# Fitting a nanobody to a DUF4158 domain-containing protein

The surface covered by this nanobody was a patch of loops and adjoining helices on a DUF4158 domain-containing protein from *Pseudomonas amygdali*. It held a short hydrophobic stretch, bordered by polar groups and charges of both signs.

Target sequence: MTQTWSEADVEDLWLLQPDEISLLPGRFDKSRLGFALQFKFRQVYGRYPEQLDEIASPVITGLAKQVGVDESTLSMYVFDSRQGQRHRKAIRHFLGYQLPTGKVNRPGFLGDSNL

Starting nanobody sequence: QVQLQESGGGLVQAGGSLRLSCAASGRSISDYTMGWFRQAPGKEREFVAAISPSGRSTNYADSVKGRFTISRDNAKNTVYLQMNSLKPEDTAVYYCAADDGERDSGGPDYWGQGTQVTVSS

Structure prediction before any mutation:
């Protein structure tokens, strides 16, 4: 089911923090947006996305703007691919080293036991 | 060293259905993300659909969601595109593509020769 998100919601709940931006693949890496989507989706929903249509268009557009790549870079980025799984592993490692202290406590964060 | 060969294209009336197949040879595609693209005359090649190695994750262009279904049979080294409720706008050469996901490339690593789909009104 696709949830509708306002522009304000995207700038609040789906905003990448500076240390989260530093985690992303390089600026010209086509997988940068796919990584960001998995990361923020997990923070908001407490699970990884499995299908791109689970993610509302305003979220995709907003994250694409934040990470500086075209939405078209998602074409062959399928979450259950070798690349997508590699990104999930990196996200788990990052979140595992950031134990809850208030800095990473976002909706859905503490509801995920994947580490 | 993957060769991809599409089949199943043809002429079909609007509202009709076709099933495209993409037979791979040279290597198993079981670890590849597979996709379909299409190109209409005078237009850029556009993404249609993609499917993960396991078949559990898929991605579709908005223009085909709910009408097209990508699937794969790894035992037969084959990928399919079921196209329902076809429209004249779906007329294009359809290409199968394969990506192993190991490098940041500008697109899929391997492409087929294409198969023509023509939807008449």
């Amino acid at each position: 089911m696709t949830q509708t998100w306002s522009e304000a919601d995207v700038e609040d709940l789906w905003l990448l923090q500076p240390d989260e931006i530093s985690l992303l693949p390089g600026r010209f890496d086509k997988s940068r947006l796919g990584f960001a989507l998995q990361f923020k989706f997990r923070q908001v929903y407490g699970r990884y996305p499995e299908q791109l249509d689970e993610i509302a268009s305003p979220v995709i557009t907003g994250l694409a703007k934040q990470v500086g790549v075209d939405e078209s870079t998602l074409s062959m980025y399928v979450f259950d691919s070798r690349q997508g799984q590699r990104h999930r592993k990196a996200i788990r490692h990052f979140l595992g080293y950031q134990l809850p202290t208030g800095k990473v406590n976002r909706p859905g964060f503490l509801g995920d036991s994947n580490l | 060293q993957v060769q991809l060969q599409e089949s199943g294209g043809g002429l079909v009336q609007a509202g009709g259905s076709l099933r495209l197949s993409c037979a791979a040879s040279g290597r198993s595609i079981s670890d590849y993300t597979m996709g379909w693209f299409r190109q209409a005359p005078g237009k850029e090649r556009e993404f249609v659909a993609a499917i993960s190695p396991s078949g559990r994750s898929t991605n579709y262009a908005d223009s085909v969601k709910g009408r097209f279904t990508i699937s794969r049979d790894n035992a037969k080294n084959t990928v399919y595109l079921q196209m329902n409720s076809l429209k004249p706008e779906d007329t294009a050469v359809y290409y199968c593509a394969a990506d192993d996901g190991e490098r940041d490339s500008g697109g899929p690593d391997y492409w087929g020769q294409g198969t023509q789909v023509t939807v008449s009104s």

Residues are numbered sequentially along each chain, not by an antibody convention. All structures were predicted, and the verdicts on binding were computed from them rather than measured.

At the start, the nanobody's framework residues Phe37 and Phe47 rested on target Met76 and Ser75, respectively. Of its three binding loops, CDR1 touched target Val78, CDR2 lay against Gln51 and Asp80, and CDR3 reached Arg82 and Arg86. A script chose the swaps, applying each step to the best design so far.

## Step 1. S57R

Ser57, in the binder's CDR2, hydrogen-bonded to the backbone of target Glu50. Variant S57R was predicted to be strongly affinity-lowering. No reliable bound arrangement emerged, so the starting design stayed. Arginine may have been too long, or unsuitably charged, for this spot.

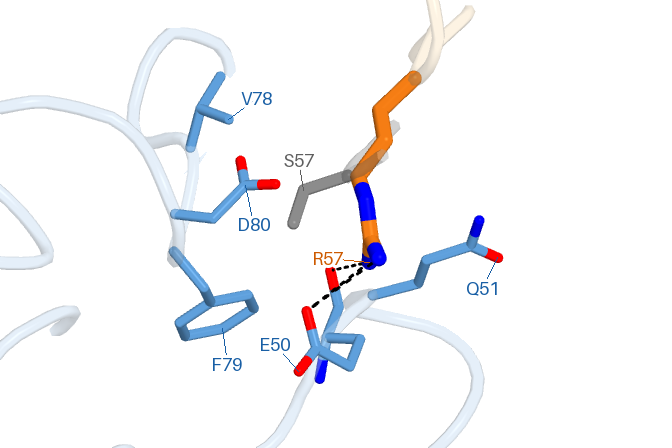
S57R near target Glu50, Gln51 and Asp80, with the old side chain in gray, the new one in orange and target residues in blue. Each close-up shows one of several predicted models, with close polar atoms joined by dashes; the discussion ignores those that don't recur across predictions.

## Step 2. G101L

Gly101, in CDR3, bonded through its backbone to target Arg86. The binder with G101L was a much weaker predicted hit than the best design so far and was dropped. It could not be placed on the target with confidence, leaving no contacts to explain the loss.

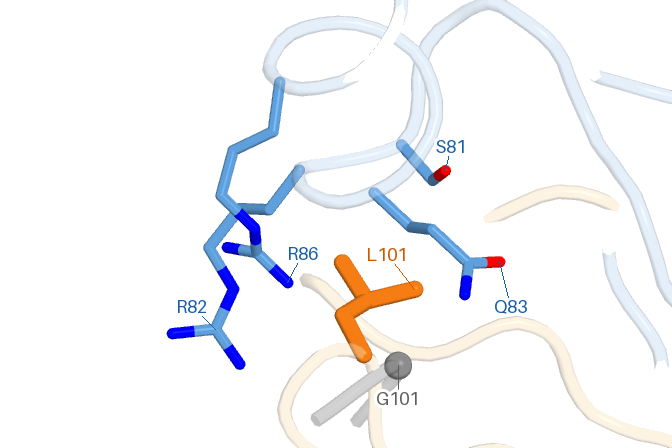
G101L beside target Arg82, Gln83 and Arg86.

## Step 3. S57E

This swap put glutamate in place of binder Ser57, the partner of the target's Glu50 backbone. Predicted binding after S57E was much stronger, and the swap was carried forward.

Glu57 lay against target Gln51, Val78 and Phe79 and hydrogen-bonded to the backbone of Phe79 and Asp80. Elsewhere, binder Glu102 stopped packing against target Arg82 but kept their salt bridge. A carboxylate is a good acceptor for backbone NH groups, and glutamate probably had the reach to use donors that serine could not. That benefit apparently outweighed any repulsion from the target's nearby acids.

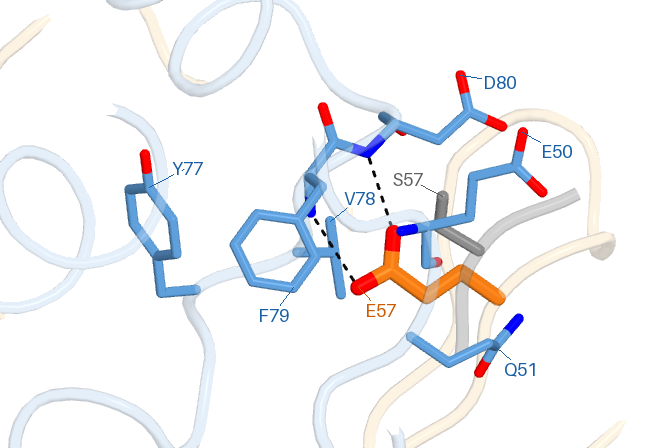
S57E among target Gln51, Val78, Phe79 and Asp80.

## Step 4. T33V/E57S/E102S

Binder Thr33 touched target Val78, Glu57 held the target backbone, and Glu102 paired with target Arg82. Following T33V/E57S/E102S, the binder was expected to bind far less tightly, and the set was discarded.

Val33 contacted target Met76 and Val78, and the Ser102 backbone bonded to target Arg86, but Ser57 only grazed its neighbors. Losing the Glu57 bonds was a likely cause, although the missing salt bridge could have contributed.

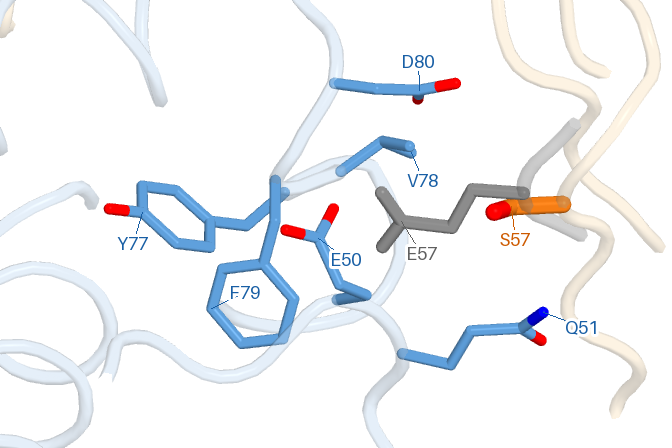
E57S beside target Gln51, Val78, Phe79 and Asp80.

## Step 5. E57K/G101E/P108L

In the best design so far, Glu57 bonded to target Phe79 and Asp80, the Gly101 backbone bonded to target Gln83 and Arg86, and Pro108 rested on target Met76. Introducing E57K/G101E/P108L was predicted to lower binding sharply. The variant had no dependable pose and was set aside. Lysine cannot accept hydrogen bonds as glutamate does, which made position 57 one suspect among three.

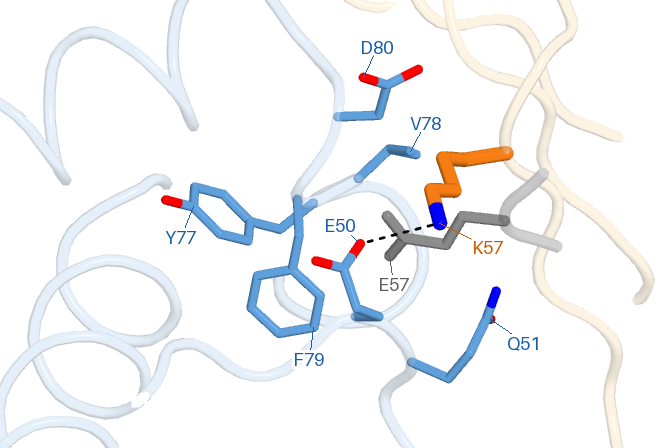
E57K near target Gln51, Phe79 and Asp80.

## Step 6. D100N

Asp100, in CDR3, made only glancing contact with target Arg82. Variant D100N was computed to be roughly affinity-preserving and was not adopted.

Asn100 had no lasting target contact. Binder Thr33 gained contact with target Met76, and the Gly107 backbone bonded to target Lys30. Meanwhile, binder Asp31 and Glu102 lost their salt bridges to target Arg82, and Gly101 lost its bond to target Arg86. The gains and losses may have balanced.

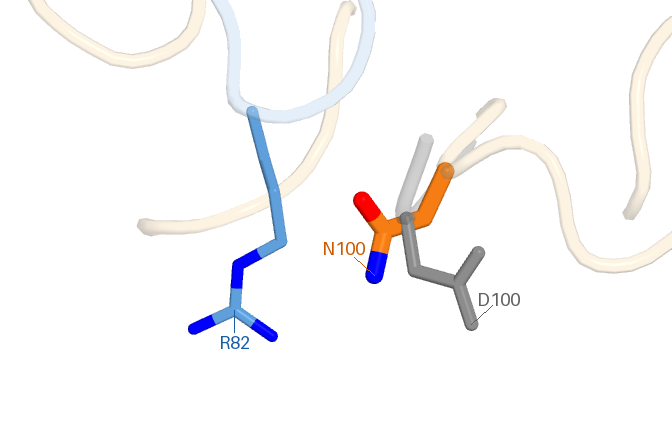
D100N next to target Arg82.

## Step 7. G101Y

Tyrosine replaced binder Gly101, whose backbone bonded to target Gln83 and Arg86. The binder with G101Y was a weaker predicted hit than the best design so far and was not kept.

Tyr101 leaned on and hydrogen-bonded to target Arg82 while retaining the Arg86 bond, and binder Gly107 reached target Lys30. However, the Glu102 salt bridge disappeared, as did backbone bonds from binder Arg56 and Arg103 to target Gln51 and Gln83. In this version of the loop, accommodating the ring seemed to cost more than it returned.

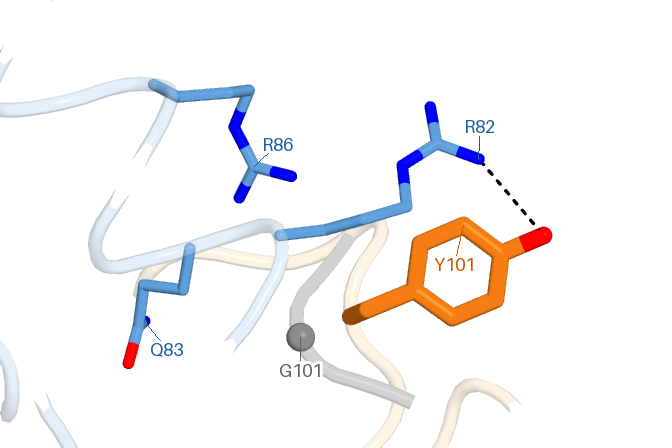
G101Y with target Arg82, Gln83 and Arg86.

## Step 8. D31T/T33V/E57S

In CDR1, Asp31 formed a salt bridge with target Arg82 and Thr33 touched target Val78, while Glu57 in CDR2 held the target backbone. Modelled binding after D31T/T33V/E57S was much weaker, so nothing was carried forward.

Thr31 offered target Arg82 only a hydrogen bond, Val33 contacted target Met76, Val78 and Ser81, and Ser57 returned to the target's Glu50 backbone. As in step 4, wider packing at position 33 apparently could not offset the removal of two carboxylates.

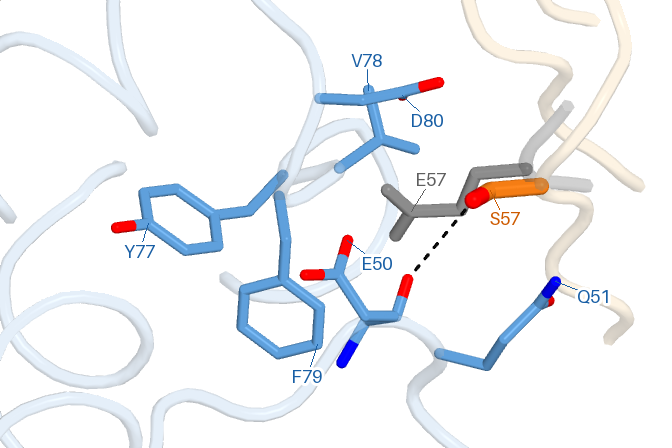
E57S near target Glu50, Phe79 and Asp80.

## Step 9. A50L/N59W/G101V

Binder Ala50 sat against target Met76, Asn59 bonded to the target's Ser75 backbone, and Gly101 bonded to target Gln83 and Arg86. Following A50L/N59W/G101V, the binder was predicted to hold the target far less tightly, and the swaps were dropped. No convincing complex formed. All three side chains had grown, so crowding was plausible, though no single swap could be blamed.

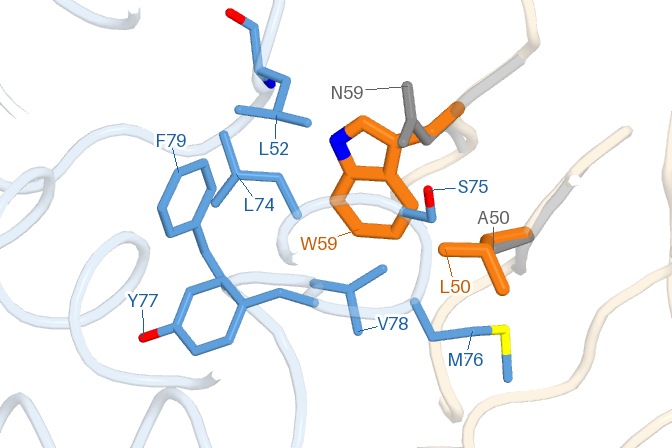
N59W and A50L, laid onto the earlier design's pose, near target Leu74, Ser75 and Met76.

## Step 10. E57K

This step reversed only the charge of binder Glu57, which bonded to the backbone of target Phe79 and Asp80. Introducing E57K was expected to lower binding greatly, and glutamate stayed. Like arginine in step 1, lysine gave no trustworthy pose. Although target Glu50 and Asp80 lay nearby, the position seemed to need a hydrogen-bond acceptor more than an opposite charge.

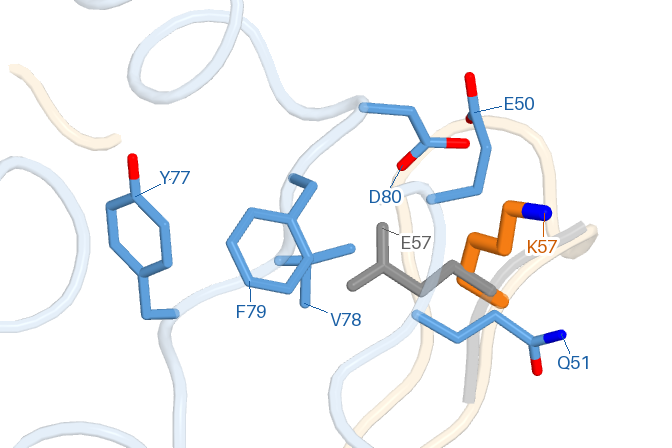
E57K among target Glu50, Val78, Phe79 and Asp80.

## Step 11. R56H/G101P/D104T

Binder Arg56 bonded to target Gln51 and formed a salt bridge with Asp80, and Gly101 bonded to target Gln83 and Arg86. Binder Asp104, though close to the like charge of target Asp29, bonded to Ser31 and His87 and paired with Arg86. Variant R56H/G101P/D104T was predicted to be strongly affinity-lowering and was discarded.

His56 and Pro101 scarcely met the target, while Thr104 touched target Asp29 and bonded backbone to backbone with Lys30. New salt bridges, from binder Glu102 and Asp109 to target Arg86 and Lys30, apparently could not repay the polar contacts lost at three positions.

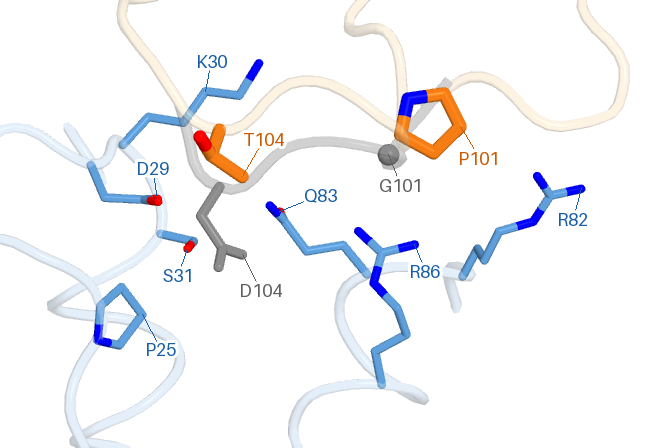
D104T and G101P near target Asp29, Lys30, Gln83 and Arg86.

## Step 12. G35R/R56W/R103D

Binder Gly35 brushed target Met76, Arg56 engaged target Gln51 and Asp80, and the Arg103 backbone bonded to target Gln83 and Arg86. The binder with G35R/R56W/R103D was a far weaker computed hit than the best design so far and went no further. Its placement was uncertain, so added bulk and altered charge remained only possible explanations.

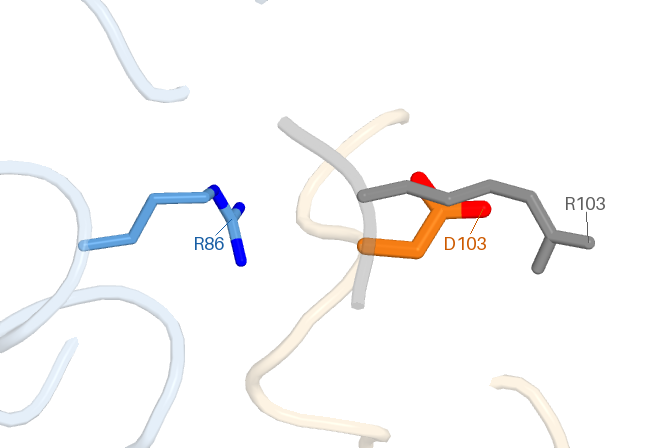
R103D, laid onto the earlier design's pose, beside target Arg86.

## Step 13. S52R/G101H/P108T

Binder Ser52 nestled against target Val78 and Asp80, Gly101 bonded to target Gln83 and Arg86, and Pro108 touched target Met76. Predicted binding after S52R/G101H/P108T was much weaker, and the set was rejected. No clear binding mode emerged. Arginine may have overfilled the space at position 52, but its effect could not be separated from the others.

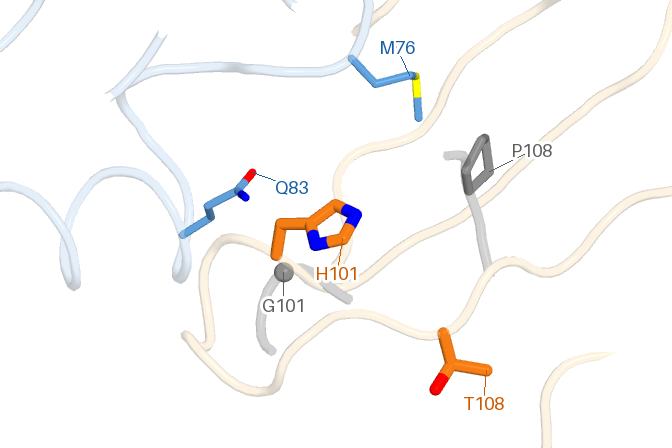
G101H and P108T, laid onto the earlier design's pose, with target Gln83 and Met76.

## Step 14. D100N/G101Y/D104E

Three CDR3 residues changed together: Asp100, which grazed target Arg82; Gly101, which bonded to target Gln83 and Arg86; and Asp104, which contacted target Asp29, Ser31, Arg86 and His87. Following D100N/G101Y/D104E, the binder was expected to bind more tightly. All three swaps joined S57E in the best design so far.

Tyr101 now lay against target Asp29, Lys30 and Gln83 and hydrogen-bonded to Asp29. The backbones of binder Arg103, Glu104 and Gly107 all bonded to target Lys30, although Glu104 remained near the negative charge of Asp29. Binder Thr33 replaced Ala50 against target Met76, while Glu102 and Arg103 let go of target Arg82 and Gln83.

Alone, D100N had been neutral and G101Y unfavorable. The combination probably let the loop settle toward target Lys30, giving the ring a different seat. Because D104E was not tested alone, the credit belonged to the set.

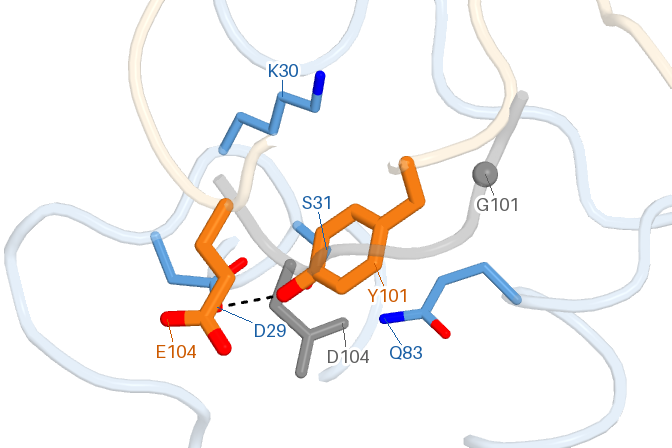
D104E and G101Y near target Asp29, Lys30, Ser31 and Gln83, with the old binder laid onto the new pose.

## Step 15. Y101V

Binder Tyr101 spanned target Asp29, Lys30 and Gln83. Introducing Y101V was predicted to lower binding steeply, so tyrosine was retained.

Val101 contacted only target Gln83, and binder Arg103, Gly107 and Asp109 all lost their links to target Lys30. A new salt bridge from binder Glu102 to target Arg86 did not compensate. In this setting, tyrosine appeared to support the surrounding loop as well as making its own contacts.

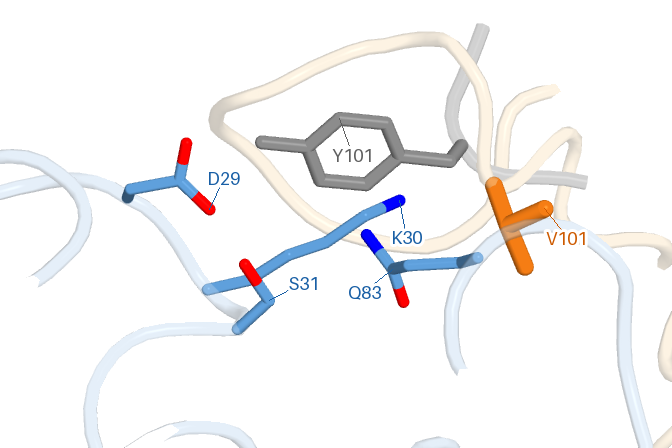
Y101V beside target Asp29, Lys30 and Gln83.

## Step 16. N100E/Y101W/G106D

Binder Asn100 and Gly106 lightly touched target Arg82 and Lys30, respectively, while Tyr101 contacted target Asp29, Lys30 and Gln83. Variant N100E/Y101W/G106D was modelled as strongly affinity-lowering and was dropped.

Neither new acid found a steady partner, Trp101 touched only target Gln83, and binder Arg103 and Glu104 lost their bonds to target Lys30. The missing tyrosine hydroxyl, the added charge or the loss of a flexible glycine could each have unsettled the loop.

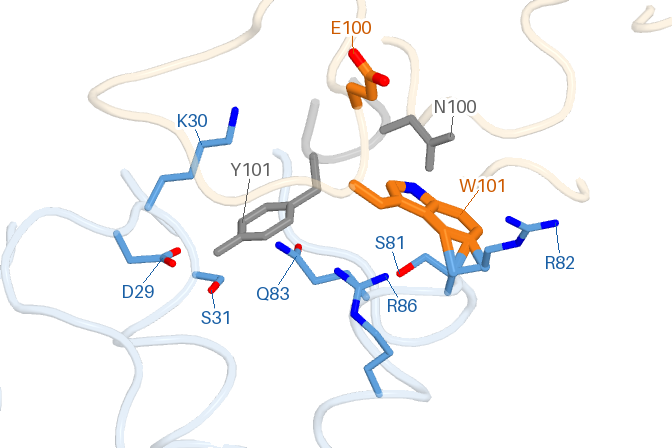
Y101W and N100E near target Asp29, Lys30, Arg82 and Gln83.

## Step 17. E57L

Leucine replaced binder Glu57, which combined packing on target Gln51, Val78 and Phe79 with bonds to the target backbone. The binder with E57L was a much weaker predicted hit than the best design so far and was not kept.

Leu57 rested on target Val78 and Asp80 without hydrogen bonds, and binder Thr33 and Arg56 lost contacts with target Val78 and Gln51. Similar bulk seemed to be no substitute for the carboxylate.

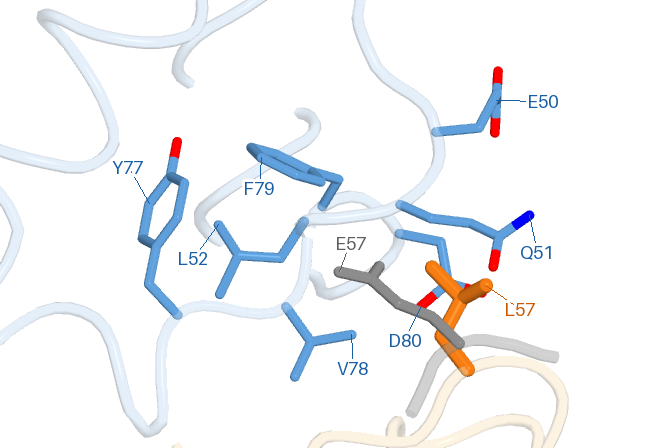
E57L among target Gln51, Val78, Phe79 and Asp80.

## Step 18. E57S

Binder Glu57, bonded to target Phe79 and Asp80, reverted to serine with no other change. Computed binding after E57S was much weaker, and glutamate remained. Ser57 merely skimmed target Glu50, Gln51, Val78 and Asp80. The remodelled CDR3 evidently could not stand in for Glu57, whose removal probably also explained much of steps 4 and 8.

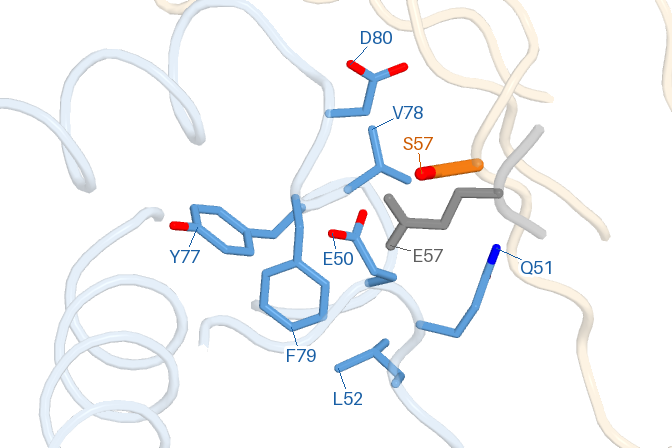
E57S with target Glu50, Gln51, Val78 and Asp80.

## Step 19. S52I

Ser52, in CDR2, fitted against target Val78 and Asp80 and hydrogen-bonded to the latter. Following S52I, the binder was predicted to bind far less tightly, and the swap was rejected. No credible pose was found. Isoleucine, like arginine in step 13, removed the hydroxyl and added bulk, suggesting that the position suited a small polar residue.

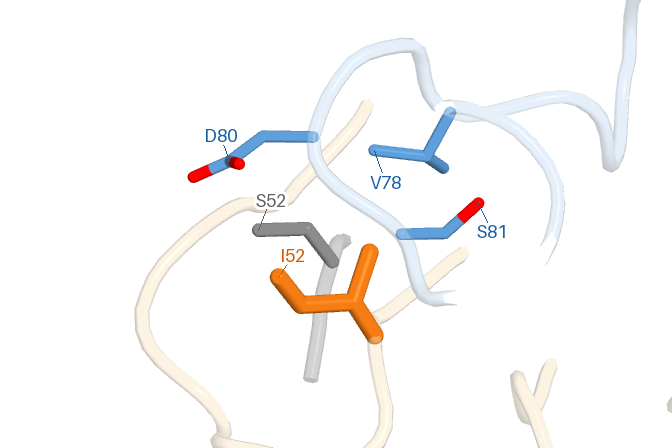
S52I next to target Val78, Asp80 and Ser81.

## The resulting design and the target's preferences

The overall best design came from step 14 and carried S57E/D100N/G101Y/D104E. Its interface was confidently modelled, and its predicted binding was far better than that of the start.

Final sequence: QVQLQESGGGLVQAGGSLRLSCAASGRSISDYTMGWFRQAPGKEREFVAAISPSGRETNYADSVKGRFTISRDNAKNTVYLQMNSLKPEDTAVYYCAADNYERESGGPDYWGQGTQVTVSS

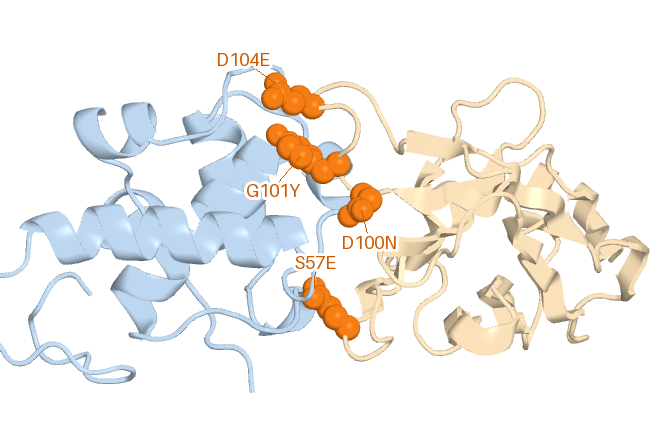
The final complex, with the target in pale blue, the binder in pale orange and side chains that differ from the start as orange spheres.

Above all, the predictions favored glutamate at binder position 57, where it could accept hydrogen bonds from the backbone of target Phe79 and Asp80. Nearby, they favored the small hydroxyl side chain of Ser52, which joined binder Ser54 in bonding to target Asp80. Binder Thr33, Phe37, Phe47 and Pro108 supplied packing over target Ser75, Met76 and Val78, though none was tested alone.

In CDR3, the predictions favored tyrosine at position 101 when Asn100 and Glu104 accompanied it. That loop bonded to target Asp29 and surrounded target Lys30 with backbone hydrogen bonds and salt bridges from binder Asp99 and Asp109. The predictions argued against short, hydrophobic or positive residues at position 57, bulk at position 52, and CDR3 swaps that loosened the hold on target Lys30.